# Nanobody variants against GatD

The target is lipid II isoglutaminyl synthase (glutamine-hydrolyzing) subunit GatD.

Target sequence: MRKIKICHLYPDAMNLYGDVGNIIAIKKRCEWRGFECEIIDVKVGDRVNFNDVDIIFMGGGQDRGQMTVAKDLVKKGKQIREAVESDMAVLTICGGYQLFGKYFKTTEGEEIPGIGIFDAFTEASNQRMIGNVLVDCRRTTSHWSNMHKFSLLEKMHASLVGFENHSGKTILGPAAYPLGHVIKGYGNDGKGTLEGCQYRNAFGTYLHGSLLPKNPWFADHLIILGLRHRYGSDFELPELNDDIEIMAHNAARDRVYTARVDHI

Starting nanobody, numbered sequentially along the chain: QWQLVESGGGLVQAGGSLRLSCTASGFSISRKTMGWYRQTAGNEREWVAFINELGYVKYADSVKGRFTISRDNAKNTVYLQMNSLKPEDTAVYYCATVLFSPDDVDSWGQGTPVTVSS

The predicted pose of the binder on its target:
Amino acid sequence: MRKIKICHLYPDAMNLYGDVGNIIAIKKRCEWRGFECEIIDVKVGDRVNFNDVDIIFMGGGQDRGQMTVAKDLVKKGKQIREAVESDMAVLTICGGYQLFGKYFKTTEGEEIPGIGIFDAFTEASNQRMIGNVLVDCRRTTSHWSNMHKFSLLEKMHASLVGFENHSGKTILGPAAYPLGHVIKGYGNDGKGTLEGCQYRNAFGTYLHGSLLPKNPWFADHLIILGLRHRYGSDFELPELNDDIEIMAHNAARDRVYTARVDHI
Amino acid sequence: QWQLVESGGGLVQAGGSLRLSCTASGFSISRKTMGWYRQTAGNEREWVAFINELGYVKYADSVKGRFTISRDNAKNTVYLQMNSLKPEDTAVYYCATVLFSPDDVDSWGQGTPVTVSS
Repeated sequence: MRKIKICHLYPDAMNLYGDVGNIIAIKKRCEWRGFECEIIDVKVGDRVNFNDVDIIFMGGGQDRGQMTVAKDLVKKGKQIREAVESDMAVLTICGGYQLFGKYFKTTEGEEIPGIGIFDAFTEASNQRMIGNVLVDCRRTTSHWSNMHKFSLLEKMHASLVGFENHSGKTILGPAAYPLGHVIKGYGNDGKGTLEGCQYRNAFGTYLHGSLLPKNPWFADHLIILGLRHRYGSDFELPELNDDIEIMAHNAARDRVYTARVDHI
Repeated sequence: QWQLVESGGGLVQAGGSLRLSCTASGFSISRKTMGWYRQTAGNEREWVAFINELGYVKYADSVKGRFTISRDNAKNTVYLQMNSLKPEDTAVYYCATVLFSPDDVDSWGQGTPVTVSS
């Protein structure tokens, strides 16, 4: 039986807005295809060997928990950097996204070091960036067309739907690239322009919801990256019947466009 | 033996153009972020342009609109087209493989000097 292994970093401390739902979505979509999906939890203080891991996931945290997590994550930084250079897939949400950058600068001016997977930094701000989010990923995903085709990506218009709730503003440096363009919402720096970040097979985003249940094309992208990491670059992912998921995703997407006509 | 070799540098008058090339041997650039950096006498190297494995490009503000980075993975080569050159562009230009940030260079080329006369 084909297998994928997911490392869930800090499942208790970094589970804001039910971000564990992203792990559940990956696991279910693997199991529906007959693949085994093993979850490896890594808590503060645990040692971990990434040699047999295909996907790393880290959710968002509450403010109090992020400092303790950051100190522990830095100890693992070299191993994670090496894993990303070996095409490890990564998904990081909100606080996890911030800690995969270079640093987080607090309102008091202190810098909490990240592990530098993304050439990005985050500054705390007084602006609460909260609400529904729609992100257009067509520019980014147009370059993902190596040898794998995603009919689900096309049917969902390469869109990410979800919500955001953050006060940190993330600034991308020159070696980092955005995940997509904001159609509705604040995004990385609150200006409603760019959202998220990518480096190789590592991804970061502010979108909650949980993200992957609402955007199964992106779940499948992470799954195929994980399977290709384990079984080789020519591996293909069987399609699922996603008619209901497509309808729900596109209904949420379409409500954004009709809601923009908000008067009269 | 892994190496990056730049070519195409030289002397050019202000307003002119040059095309730099960088060919890798011993490894493939197809999955790497490639960059151009430059160094003037007495200063640290500064980044000029990056192109990632997906073809996304970024430029330093000082060259935006004048320089174009591109890649040809089949030839294992990255290019820097430099137009509307200014005397301030005078430097030794280096090709590099870049890991996570501009400060995290995996491999450097030997460099190719560019002189822009006024």

All structures here are computer models, and their effects on binding are predicted rather than measured.

## 1. K58→R

Would you expect K58→R in the binder's CDR2 to help it engage the target? No, it is predicted to hinder engagement severely.

K58 hydrogen-bonds to the backbone of target G173 and A176 and rests against P174 and Y177. With arginine, the binder cannot be placed reliably, perhaps because the broader guanidinium group fits this loop poorly. The starting design remains the baseline, the best so far.

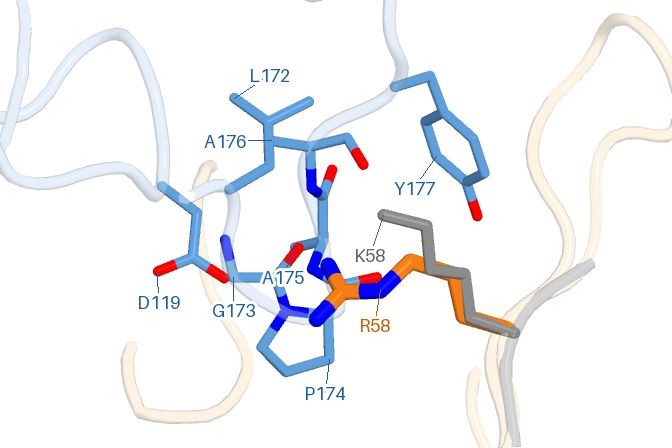
K58→R laid onto the earlier pose near target G173, P174, A176 and Y177, with the old side chain gray, the new one orange and the target's residues blue. The close-ups each come from a single predicted structure, whose polar contacts are dashed; the description keeps to bonds found in a majority of the models.

## 2. P102→A and D104→N

Do P102→A and D104→N in CDR3 impair binding? No, they improve predicted binding.

Binder A102 keeps proline's contact with target P174 and adds a backbone hydrogen bond to target D119, plausibly because alanine has the backbone NH that proline lacks. Position 104 makes no lasting contact before or after, though its contribution cannot be separated out.

Elsewhere, binder D103 gains a salt bridge with target K102, and the backbone hydrogen bond to target Y199 passes from binder L99 to F100. Binder F50 loses touch with target A175. Both changes enter the baseline.

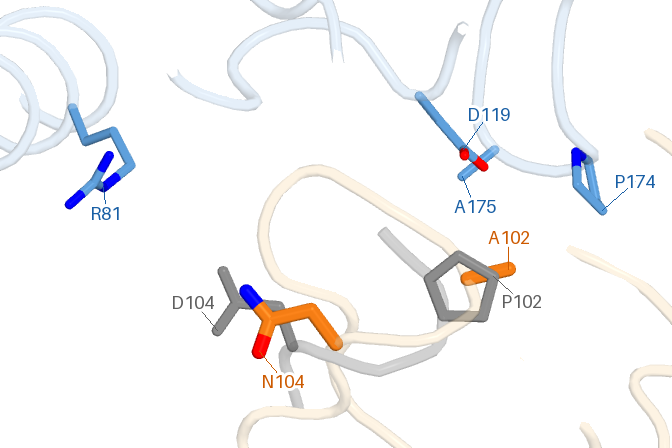
P102→A and D104→N with target R81, D119, P174 and A175.

## 3. E53→H and F100→G

How do E53→H in CDR2 and F100→G in CDR3 alter the interaction? The predicted interaction is greatly diminished.

Binder E53 only grazes target R200, whereas F100 nestles against target R81, E85, I117 and Y199. Removing that ring is the likelier cause, but the design has no dependable pose in which to check this. The baseline stands.

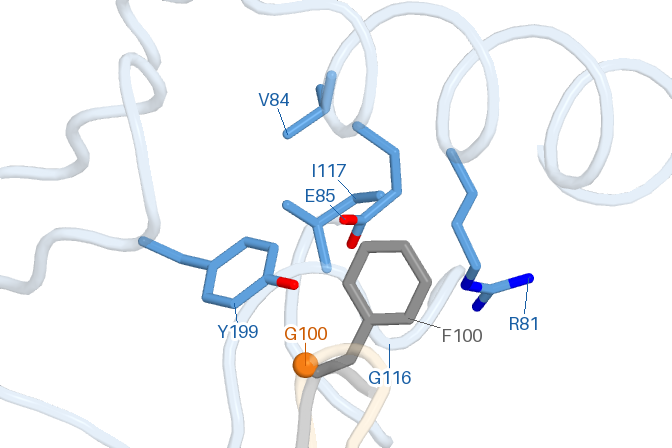
F100→G with target R81, E85, I117 and Y199.

## 4. E53→R

How does E53→R compare with the baseline in affinity for the target? It is predicted to fall short.

Where glutamate hardly reaches the target, binder R53 lies against target R200 and hydrogen-bonds to its backbone and to N201. It also brings two positive charges together, and their repulsion may outweigh the added contacts. E53 stays.

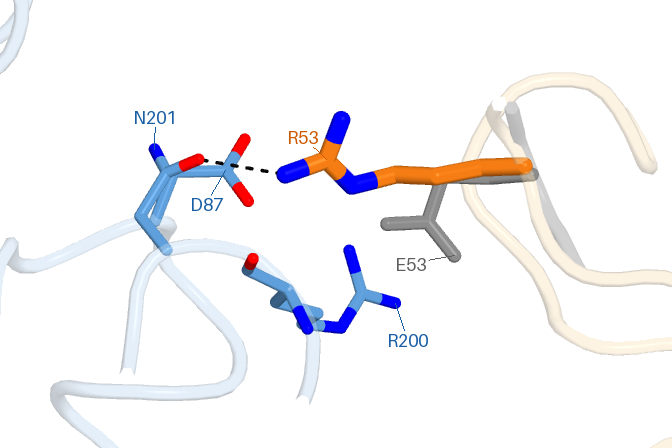
E53→R with target D87, R200 and N201.

## 5. R31→L and F100→N

Should R31→L in CDR1 and F100→N in CDR3 help the binder engage? No, they are expected to hinder it greatly.

Binder R31 forms a salt bridge with target D87 and a backbone hydrogen bond to target R200, despite their like charges. Leucine cannot make the salt bridge, and small, polar asparagine is unlikely to replace the packing of F100. No trustworthy pose emerges, and either loss could be responsible. Neither change is kept.

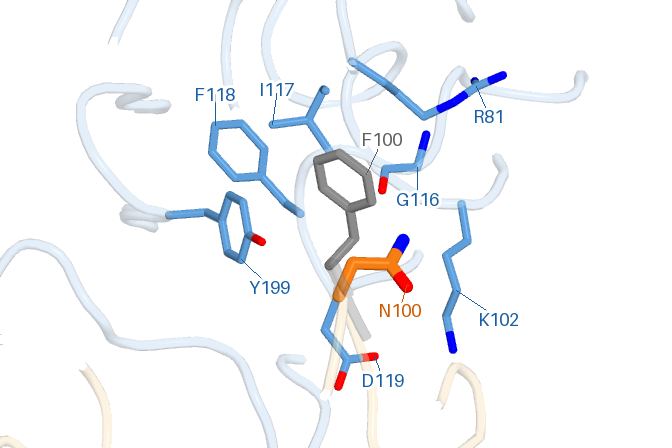
F100→N laid onto the earlier pose near target R81, I117, D119 and Y199.

## 6. E53→S and F100→G

Does pairing E53→S with F100→G impair binding? Yes, modelled binding is impaired.

Binder S53 gives up the faint contact with target R200 and finds no steady partner. G100 retains the backbone hydrogen bond to target Y199 but loses the ring's packing, which suggests that the backbone alone is not enough here. The baseline is unchanged.

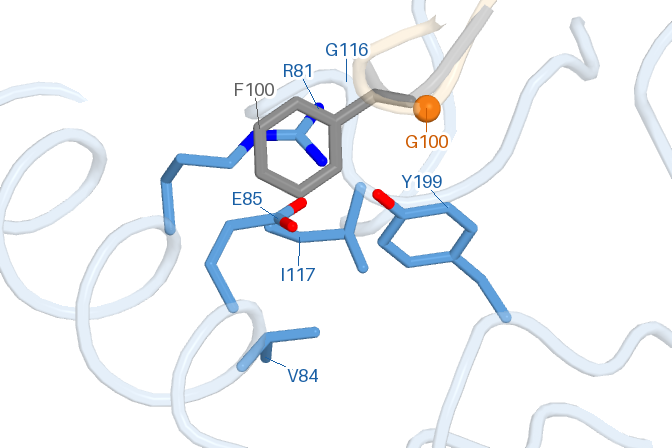
F100→G beside target R81, V84, E85, I117 and Y199.

## 7. T33→M and L54→N

What do T33→M in CDR1 and L54→N in CDR2 do to the interaction? They are predicted to enhance it.

Binder T33 only brushes target Y177 and Y199, while the longer methionine packs against both and against A175. Binder F50 also regains contact with A175. N54 stays against target H143, without the backbone hydrogen bond that L54 makes.

The extra packing is a tempting explanation, but a polar amide may also suit the histidine, and this pair cannot tell the two apart. Both changes join the baseline.

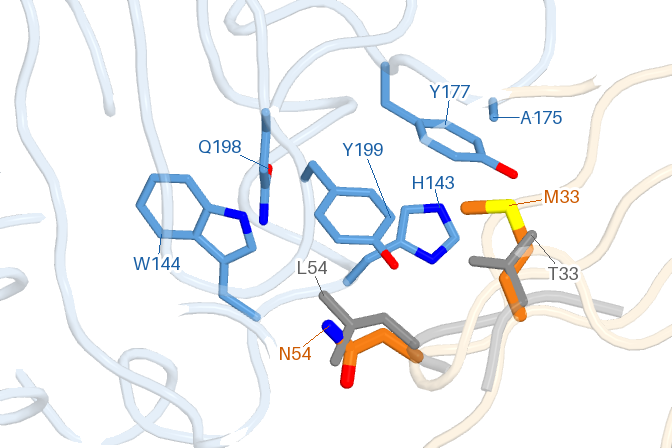
L54→N and T33→M with target H143, A175, Y177 and Y199.

## 8. K58→N and F100→G

How does a design with K58→N and F100→G compare with the baseline? Its predicted affinity is lower.

Binder N58 trades lysine's hydrogen bonds and packing for a hydrogen bond to the backbone of target P174. G100 keeps its bond to target Y199 and adds one to the backbone of D119, but loses the packing on R81, V84, E85, I117 and Y199. The new bonds apparently do not repay these losses, and both changes are dropped.

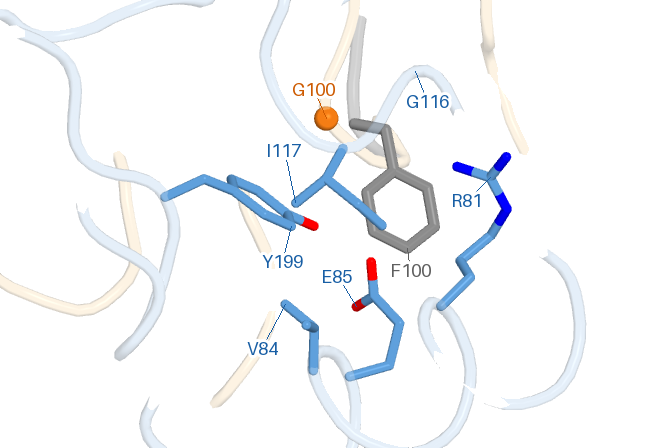
F100→G among target R81, V84, E85, I117 and Y199.

## 9. K58→N and S101→T

Would you expect K58→N, together with S101→T in CDR3, to help engagement? Yes, the pair is predicted to help.

Here binder N58 hydrogen-bonds to the backbone of target P174 and A176, where lysine bonds to G173 and A176, and it still lies against Y177. A short amide is well suited to such exposed backbone.

Binder T101 keeps serine's contact with target D119 and also reaches target K102, possibly through its extra methyl group. Binder D103 now sits near the like charge of target D119. Both changes enter the baseline, and neither can take sole credit.

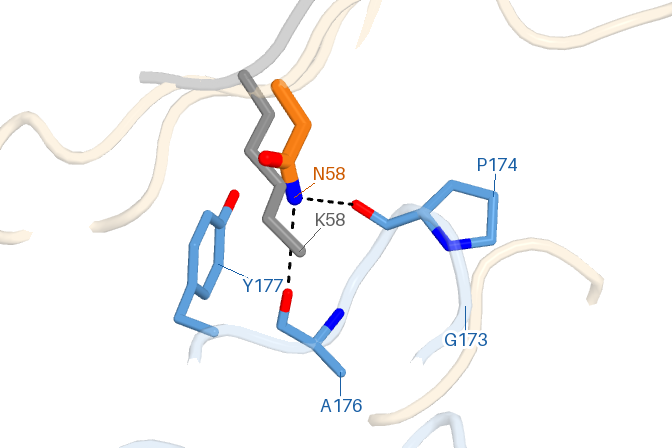
K58→N with target G173, P174, A176 and Y177.

## 10. V57→Y and T101→D

Do V57→Y in CDR2 and T101→D in CDR3 impair binding? Yes, binding is predicted to weaken.

Binder position 57 scarcely meets target Y177 with either side chain. D101 gains a salt bridge with target K102 but lies against target D119, another acid, which may unsettle the loop. Binder A102 loses its hydrogen bond to D119, while M33 and F100 lose their packing on target Y199 and V84, respectively. The baseline holds.

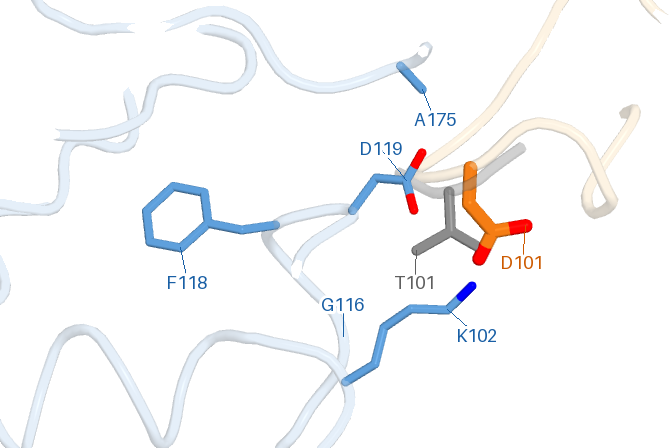
T101→D with target K102, F118 and D119.

## 11. M33→T

How does M33→T, a return to the starting residue, alter the interaction? The computed interaction is enhanced.

Threonine gives up methionine's packing on target A175, Y177 and Y199, leaving only a light touch on Y177. Binder F100 also loses its contact with target V84 and its backbone hydrogen bond to Y199. In exchange, binder R31 packs against target R200, and binder E53 forms a salt bridge with it.

The smaller residue may let the binder settle toward R200. This also hints that L54→N supplies the gain in design 7, although other positions have changed since. T33 is carried forward.

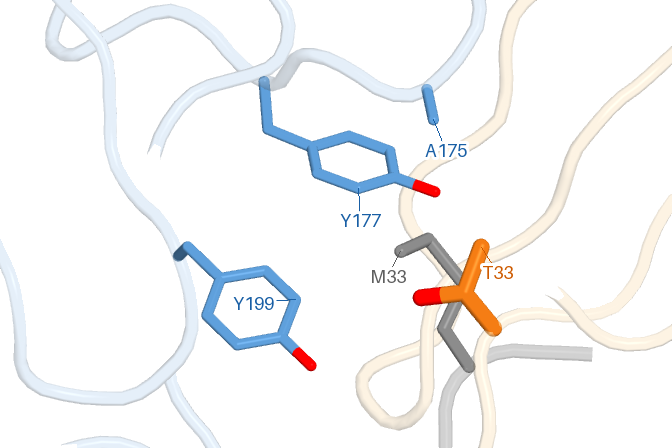
M33→T with target A175, Y177 and Y199.

## 12. N54→E and F100→G

How does the affinity with N54→E and F100→G compare with the baseline's? It is predicted to fall far short.

Binder E54 still touches target H143 but loses the hydrogen bond that N54 now makes to its backbone, perhaps because a carboxylate cannot donate one. G100 merely skims the target where phenylalanine packs, and binder R31 loses its packing on target R200. Both changes may contribute, and neither is kept.

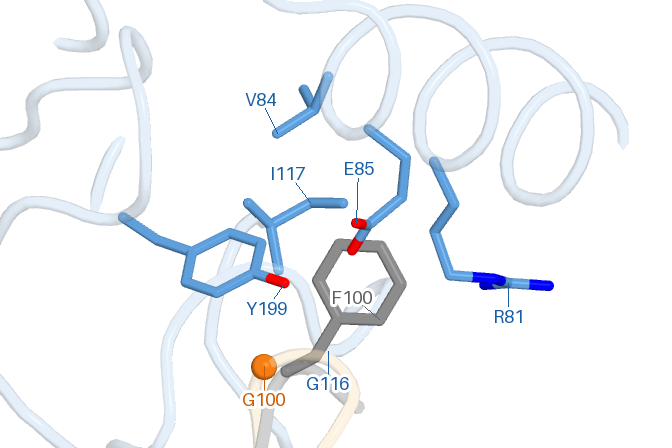
F100→G near target R81, E85, I117 and Y199.

## 13. N52→S

Is N52→S in CDR2 likely to help the binder engage? No, it is expected to hinder engagement.

Both residues rest against target Y177, but the backbone hydrogen bond from binder position 52 disappears with serine. The shorter side chain may let the loop shift. Binder F100 regains contact with target V84, apparently without making up the difference. N52 stays.

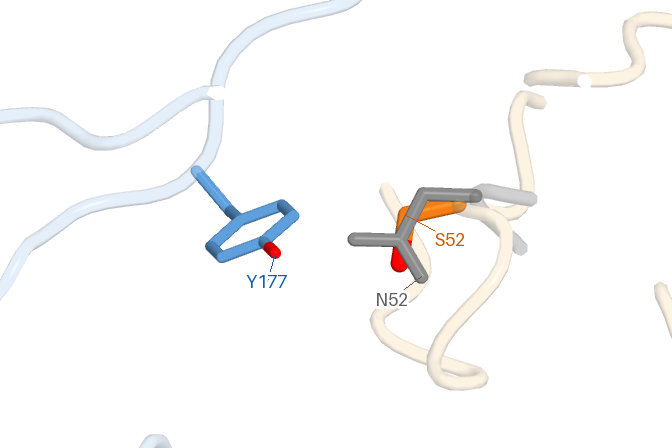
N52→S with target Y177.

## 14. F50→W

Does F50→W in CDR2 impair binding? Yes, predicted binding is severely impaired.

Binder F50 lies against target P174 and A175. Tryptophan yields no reliable pose, which suggests that its larger ring has too little room beside this loop. F50 stays.

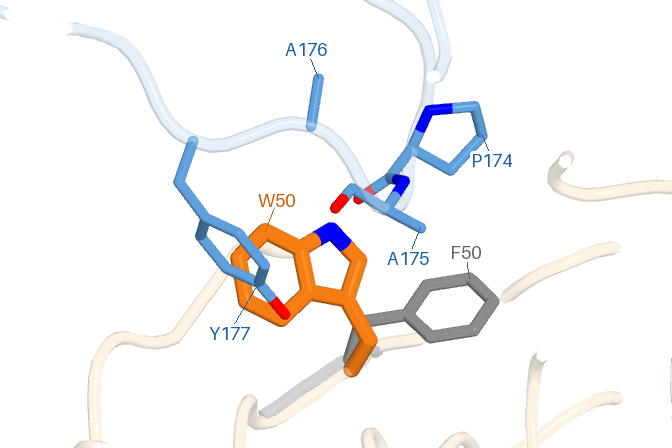
F50→W laid onto the earlier pose near target P174, A175, A176 and Y177.

## What GatD wants from a binder

Design 11 is the best overall and is predicted to bind far better than the start. It carries L54→N, K58→N, S101→T, P102→A and D104→N.

Final sequence: QWQLVESGGGLVQAGGSLRLSCTASGFSISRKTMGWYRQTAGNEREWVAFINENGYVNYADSVKGRFTISRDNAKNTVYLQMNSLKPEDTAVYYCATVLFTADNVDSWGQGTPVTVSS

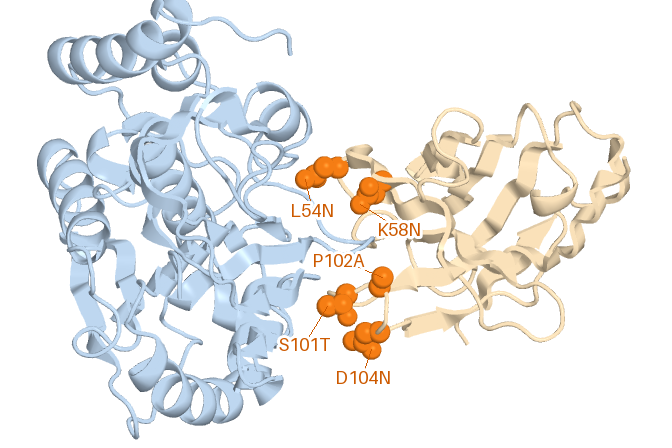
The final complex, with the target pale blue, the binder pale orange and the side chains that differ from the start as orange spheres.

The predictions favor aromatic packing along the target's P174–P178 loop, supplied by binder W47, F50 and Y56. They also favor asparagines in CDR2: N52 against target Y177, and N54 and N58 bonding to the backbone of target H143 and P174. Binder R31 and E53 provide opposite charges for target D87 and R200.

In CDR3, the favored design sets F100 against target R81, E85, I117 and Y199. Every design lacking that ring fares worse, though each also carries a second change. Small, neutral T101 and A102 meet target D119, while binder D103 pairs with target K102.

The predictions argue against extra bulk at binder positions 33, 50 and 58, arginine at 53, serine at 52 and, less certainly, an acid at 101. As R53 and M33 show, more contacts need not mean better predicted binding.